Designing a small binder for ribosomal protein bS6

A tyrosine sits in a loop of the target, beside a sheet whose strands offer leucines, an isoleucine and a valine among charged side chains. The target is small ribosomal subunit protein bS6 from Alphaproteobacteria, possibly one domain of it. Every structure and every change in binding described here is predicted, not measured.

Target: MALYEHLLIARQDISAQAVDALATHLKTIVEGEGGKVEKQEYWGLRGLAYRIKKNRKGHYVLLNINAPAKAVIELERQLKINEDVLRFLTVKVEAFEVSSNKARRDDRADKPEAENTEELV

Starting binder: SREEELERILREVASKLDDKQKEKMIKVLKRYGEDSYLIALMEAYDIIKRVDEELAERFMKILRALYAGKIKEKLRELLRILEQ

Predicted starting complex, target first:
Amino acid sequence: MALYEHLLIARQDISAQAVDALATHLKTIVEGEGGKVEKQEYWGLRGLAYRIKKNRKGHYVLLNINAPAKAVIELERQLKINEDVLRFLTVKVEAFEVSSNKARRDDRADKPEAENTEELV
Amino acid sequence: SREEELERILREVASKLDDKQKEKMIKVLKRYGEDSYLIALMEAYDIIKRVDEELAERFMKILRALYAGKIKEKLRELLRILEQ
């Protein structure tokens, strides 16, 4: 058993309900391998550094995972083949970062998303 | 060793980015490097990948193997190198 922080980015054009269903599916995968998702947090529809598969934005979801390594291996395997998933990243941690709530709520308020859409190239 | 390889990778990243890409990387690291290091790491990877896919893979592989505190430290170091 170990602790992981997992960031998932889903394609721009799915609904918030579909994003929630995706996160629930991932939770089921983790639980099926003997783990637990301790926290699920939606960080909003946010601009990407570059377009990914014609998406300029993506739905960002954080999962805090307490699980055996095999659960993360299986989770990532299924994410790699999921058509709604643009990117993901998992990092093993000593403890979940409580103070990061401020940054993951930084949506588009002051973000330079509209800075000439140079990310299109 | 590992520390020397990390520094070498960060400096190589900085040397490979043009001015526009450096500006984008600086924005990413300043906005996310401390409070959302997962976003910072992921977006840094994407920026690097556009100029050198092998370097991006080396960057991600070595940084992802670190714990979160060390990842943040190395992202701060990259920012410092870029702003020199």

The binder is a helical protein of 84 residues. Its helix 3 lays L38 and M42 against the target's sheet and reaches the loop tyrosine, target Y50. Replacements are always in the binder, and each variant is compared with the parent, the best design so far.

Problem. What follows from L38P and R50Q in helix 3, with Y67N in a loop?

Solution. A predicted loss. L38 touches target E5, L7, L89 and V91, whereas proline keeps only L7 and may strain the helix. Q50 still meets target Y50, but N67 gives up the tyrosine's hold on target K92, V93 and E94.

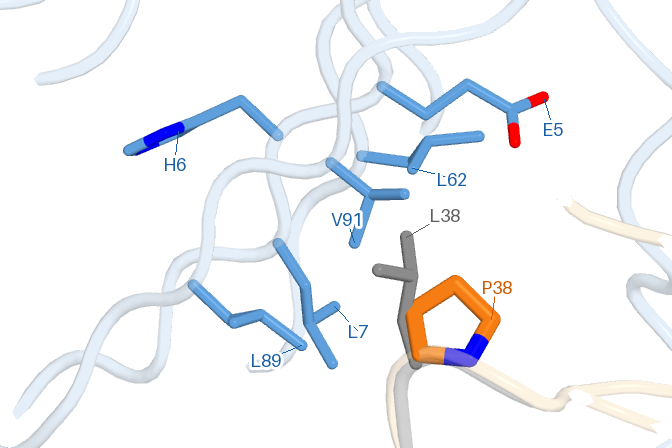
L38P near target E5, L7, L89 and V91, with the old side chain gray, the new one orange and target residues blue. The close-ups each come from a single predicted structure, whose polar contacts are dashed; the text goes by what most predictions agree on, which may be fewer bonds.

Problem. How do K24E in helix 2, D46E in helix 3 and Y67Q fare?

Solution. The variant is less likely to bind, by the model. Position 24 loses its hydrogen bond to the backbone of target A49, which glutamate cannot donate. E46 preserves a salt bridge with target R87, while Q67 hydrogen-bonds to target E94 but leaves K92 and V93.

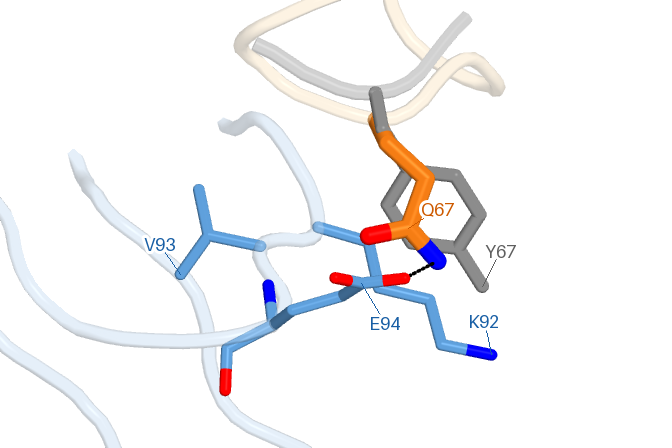
Y67Q beside target K92, V93 and E94.

Problem. What does I39Y, in helix 3, do alone?

Solution. It brings a predicted loss. Isoleucine touches target W43 and Y60, but tyrosine touches only Y60, and binder R64 loses its hydrogen bond to the backbone of target T90. A compact branched side chain probably fits these rings better.

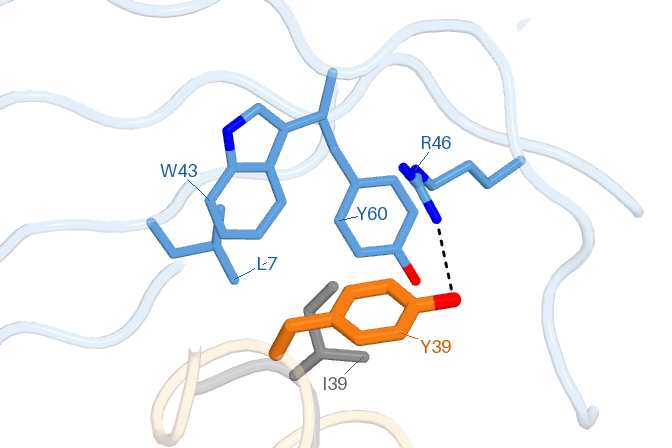
I39Y with target W43 and Y60.

Problem. What about Q21L and K24E in helix 2, together with I39K?

Solution. Binding is less likely, by the model. The binder shifts, E24 loses the lysine's contacts with target A49 and Y50, and K39 leaves target W43 while approaching R46, whose like charge may repel it. Position 21 has no lasting contact either way.

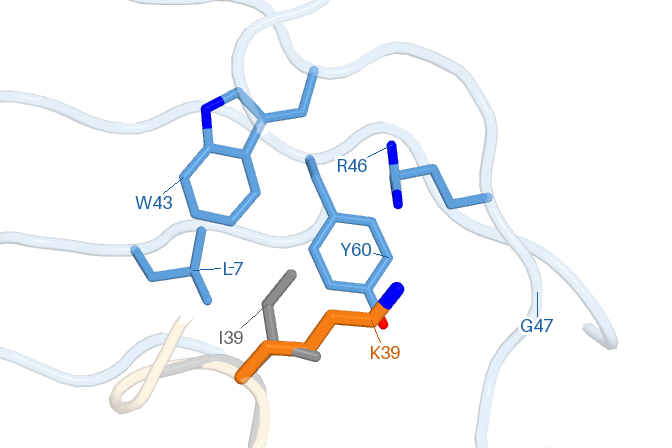
I39K near target W43, R46 and Y60.

Problem. Helix 2 takes R31Y, and helix 3 takes M42K and I47V. What is the result?

Solution. The set gives a predicted loss. In a shifted pose, Y31 gains a hydrogen bond to the backbone of target R105, and V47 still meets target Y50. However, K42 loses methionine's contacts with target L7, F88 and L89, a nonpolar patch that probably suits a charge poorly.

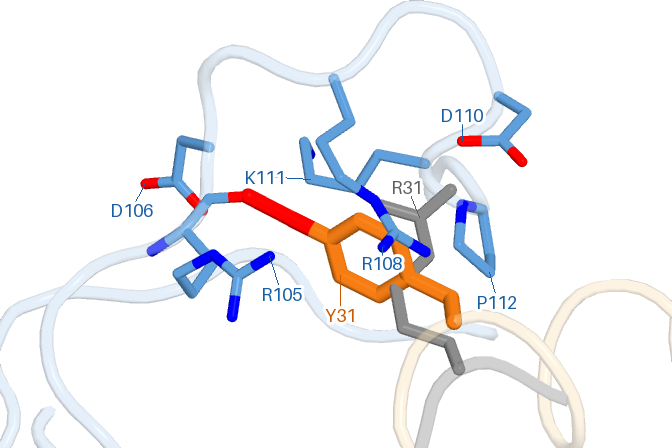
R31Y beside target R105, R108, K111 and P112.

Problem. How does the combination K24W, M42Y and I47M compare?

Solution. It is less likely to bind, by the model. The binder sits differently, with Y42 hydrogen-bonding to target E5 and away from I9, R87 and F88. W24 lacks the bond to target A49, and M47 leaves target Y50. The rearrangement obscures each replacement's share.

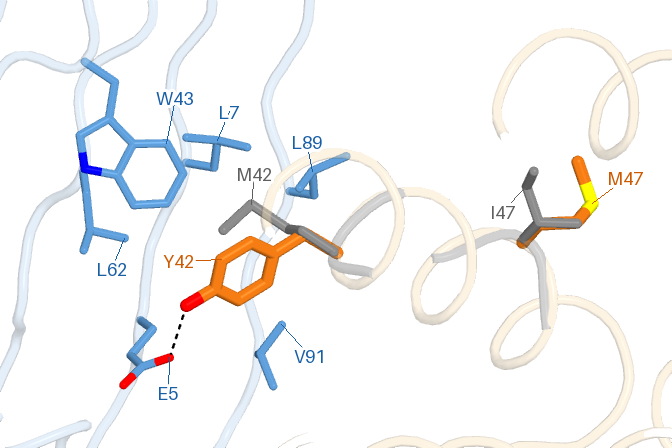
M42Y and I47M, with the old binder laid onto the new pose, near target E5, L7, W43 and L89.

Problem. What comes of D35N, in a loop, with E43P and D46A in helix 3?

Solution. A loss is predicted. N35 reaches target A103, but A46 cannot keep the salt bridge with target R87. P43 only grazes target A49, where glutamate rested, and may distort the helix.

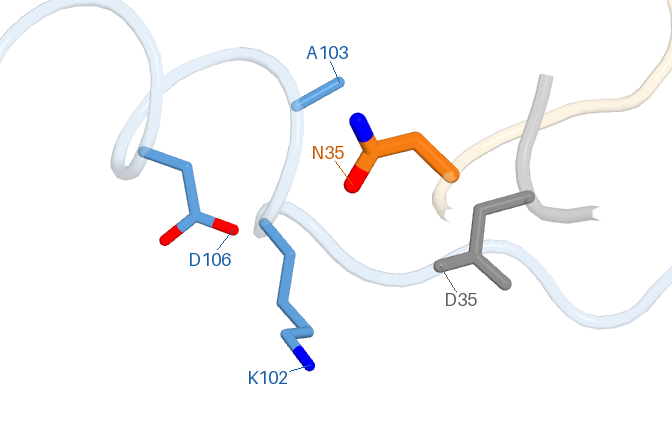
D35N near target K102, A103 and D106.

Problem. What happens with K24R, L41F in helix 3 and R64F in helix 4?

Solution. The predicted loss is large. The model cannot place this binder reliably, so its contacts are unknown. Phenylalanine could not reproduce R64's salt bridge with target E76 or its hydrogen bond to T90, and F41 might crowd target L89, but both explanations are conjecture.

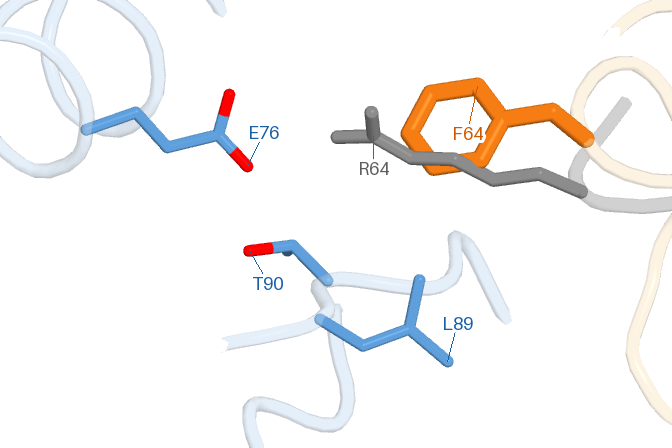
R64F with target E76, L89 and T90.

Problem. What is the effect of K49L alone, in helix 3?

Solution. This variant is far more likely to bind, by the model, and becomes the parent. Lysine has no lasting target contact, and leucine only brushes target R87 and L120. Binder A68 gains a backbone hydrogen bond with target K92, while R64 loses its bond to T90. These contacts hardly explain so large a gain; removing a positive charge near R87 may help, as may leucine's liking for helices.

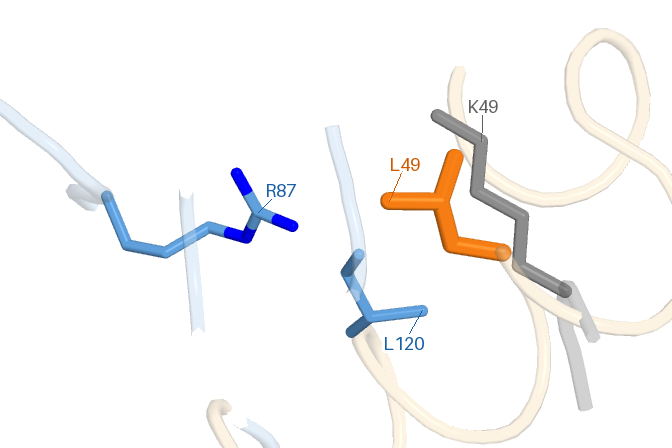
K49L beside target R87 and L120.

Problem. How do Q21K, L41V and K74N, the last in helix 5, change matters?

Solution. They give a predicted gain and are carried forward. K21 grazes target Y50 and E118, V41 keeps leucine's contact with target L89, and position 74 stays off the target. Binder E43 gains a salt bridge with target R108, although binder R31 also nears that positive charge. No single replacement can be credited.

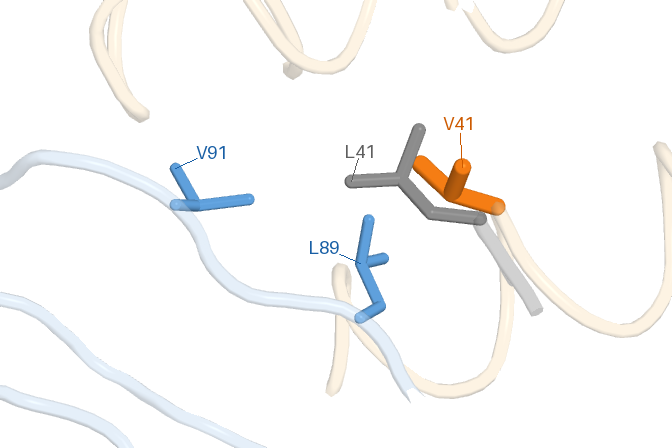
L41V with target L89 and V91.

Problem. What do M42L, E43D and Y67N do together?

Solution. By the model, the variant is more likely to bind, and it becomes the parent. L42 keeps target L7, I9, R87 and L89 but drops F88. D43 retains target A49 and the R108 salt bridge, while N67 makes much less contact than tyrosine. The contacts do not explain the gain, though the less flexible leucine and aspartate may cost less to fix in place.

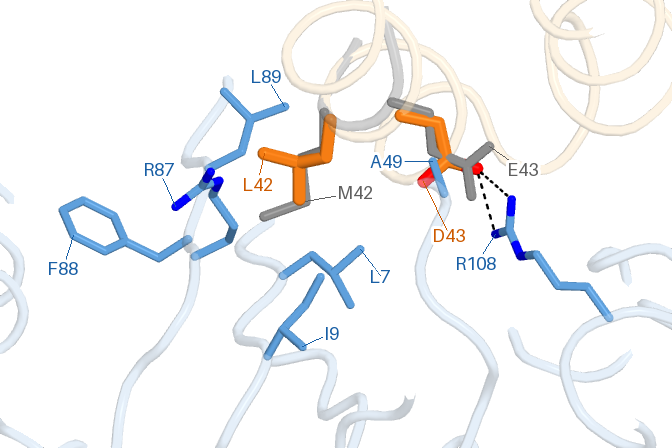
M42L and E43D near target L7, I9, A49, R87, L89 and R108.

Problem. What follows from L42M, L49K and R50K, all in helix 3?

Solution. The outcome is a predicted loss. M42 regains target F88, but K49 trades contact with target L120 for a like charge near R87. In this parent, R50 forms a salt bridge with target E118, hydrogen-bonds to the E119 backbone and touches L120 and Y50. Lysine, despite sharing its charge, keeps only Y50.

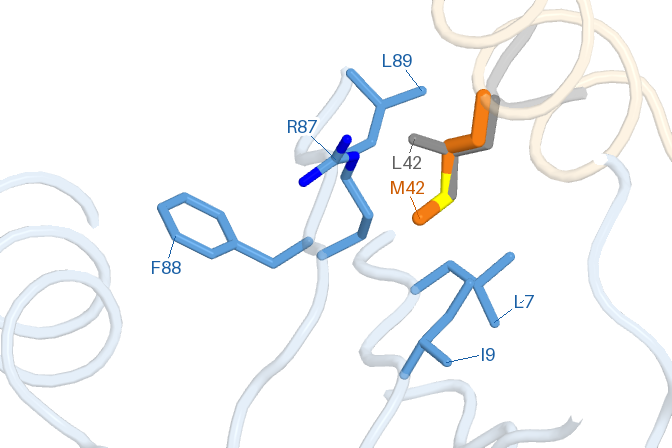
L42M among target L7, I9, R87, F88 and L89.

Problem. How does a variant with R31Y, D35Y and L42F fare?

Solution. It is less likely to bind, by the model. F42 adds target F88 and Y35 stays against target K102, but Y31 gives up the salt bridge R31 now makes with target D106. Binder D43 also loses its bridge to target R108. The lost charge pairs may outweigh the added contact.

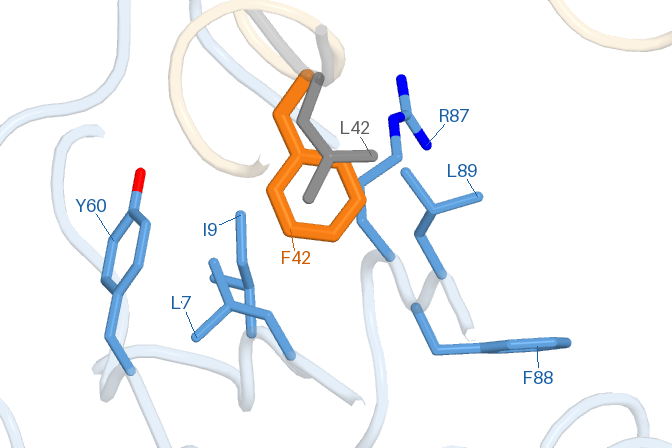
L42F among target L7, I9, R87, F88 and L89.

Problem. What about Y32P in helix 2, with L38Y and D46I?

Solution. A large loss is predicted. Y38 keeps leucine's partners and adds a hydrogen bond to target E5 and contact with V98. Yet P32 loses tyrosine's hydrogen bond to target R46 and may disturb its helix, while I46 forfeits the salt bridge with target R87. Binder D43's bridge to target R108 goes too.

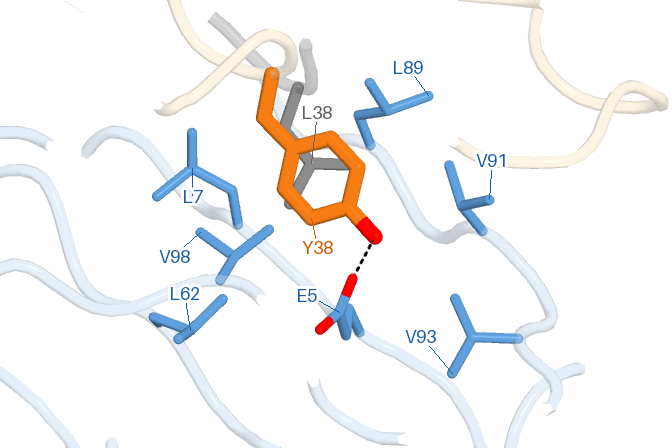
L38Y beside target E5, L7, L89, V91 and V98.

Problem. What results from K21E, L42F and D43P?

Solution. Binding becomes far less likely, by the model. E21 reverses the charge that now pairs with target E118, and P43 loses the bridge to target R108 and may bend helix 3. F42 again adds target F88, but binder I39 leaves target Y60.

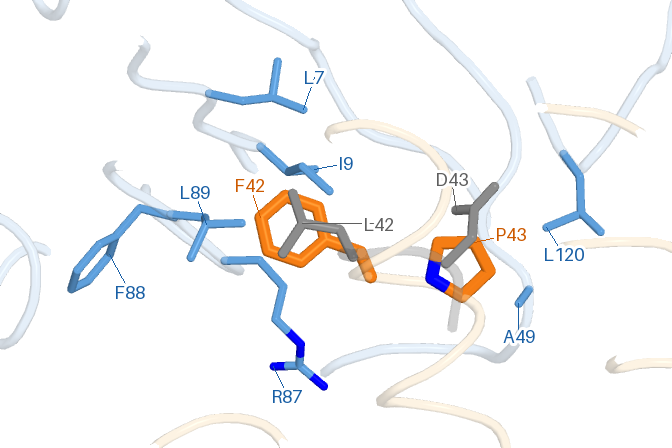
L42F and D43P near target L7, A49, R87, F88 and L89.

Problem. What does R50D do by itself?

Solution. It causes a predicted loss. Aspartate hydrogen-bonds to target Y50 but abandons E118, E119 and L120, and binder D46 and L49 also lose L120. Arginine's reach and charge appear to help hold this acidic stretch near the target's end.

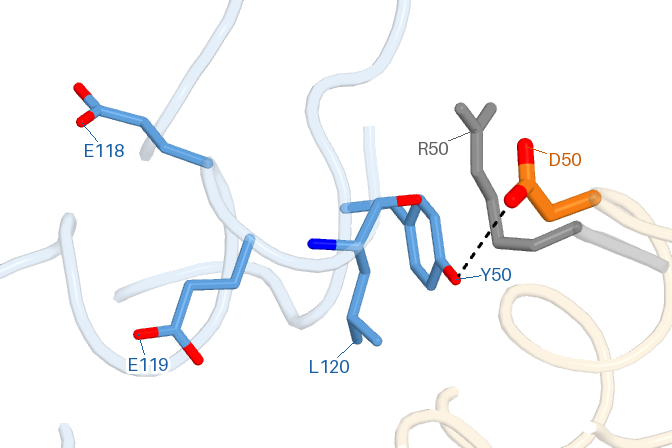
R50D with target Y50, E118, E119 and L120.

Problem. How do D35L, Y37H in helix 3 and R50A compare with the parent?

Solution. Together they give a large predicted loss. H37 loses tyrosine's hydrogen bond to target E5 and its contact with V91, and L35 only skims target K102. A50 keeps target Y50 but cannot reach E118, E119 or L120.

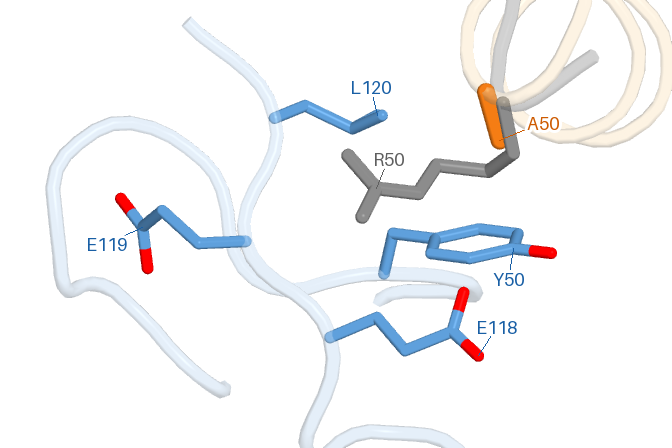
R50A with target Y50, E118, E119 and L120.

The best design carries Q21K, L41V, M42L, E43D, K49L, Y67N and K74N. By the model, it is far more likely to bind than the start, and its interface is predicted with confidence.

Final binder: SREEELERILREVASKLDDKKKEKMIKVLKRYGEDSYLIAVLDAYDIILRVDEELAERFMKILRALNAGKIKENLRELLRILEQ

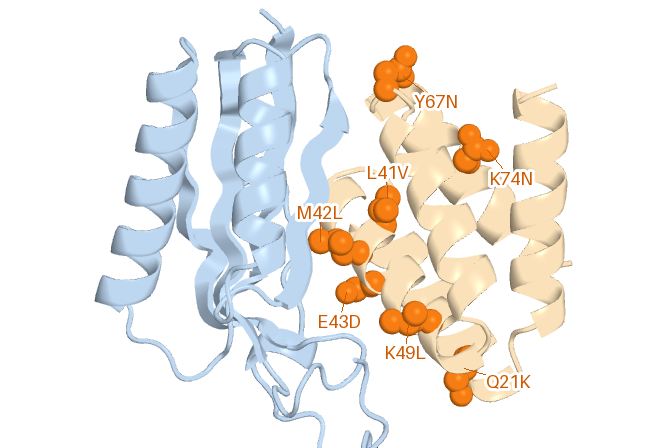
The final complex, with the target pale blue, the binder pale orange and side chains that differ from the start as orange spheres.

The predictions favor moderately sized nonpolar side chains along binder helix 3. L38, V41 and L42 cover the target strands around L7, I9, L89 and V91, I39 fits against target W43 and Y60, and I47 meets target Y50. Leucine is strongly preferred to lysine at binder position 49, near target R87 and L120.

Around this core, the favored design pairs opposite charges: binder D43 and D46 with target R108 and R87, and binder K21 and R50 with target E118. Binder R31, R64 and K72 meet target D106, E76 and E97, while binder K24, Y32 and Y37 hydrogen-bond to target A49, R46 and E5.

The clearest things to avoid are tyrosine at binder position 39 and aspartate at 50, each a predicted loss on its own. Helical prolines, lysine at 39 or 42, aromatic rings at 42 and glutamate at 21 or 24 also look unfavorable, though they appear only alongside other replacements.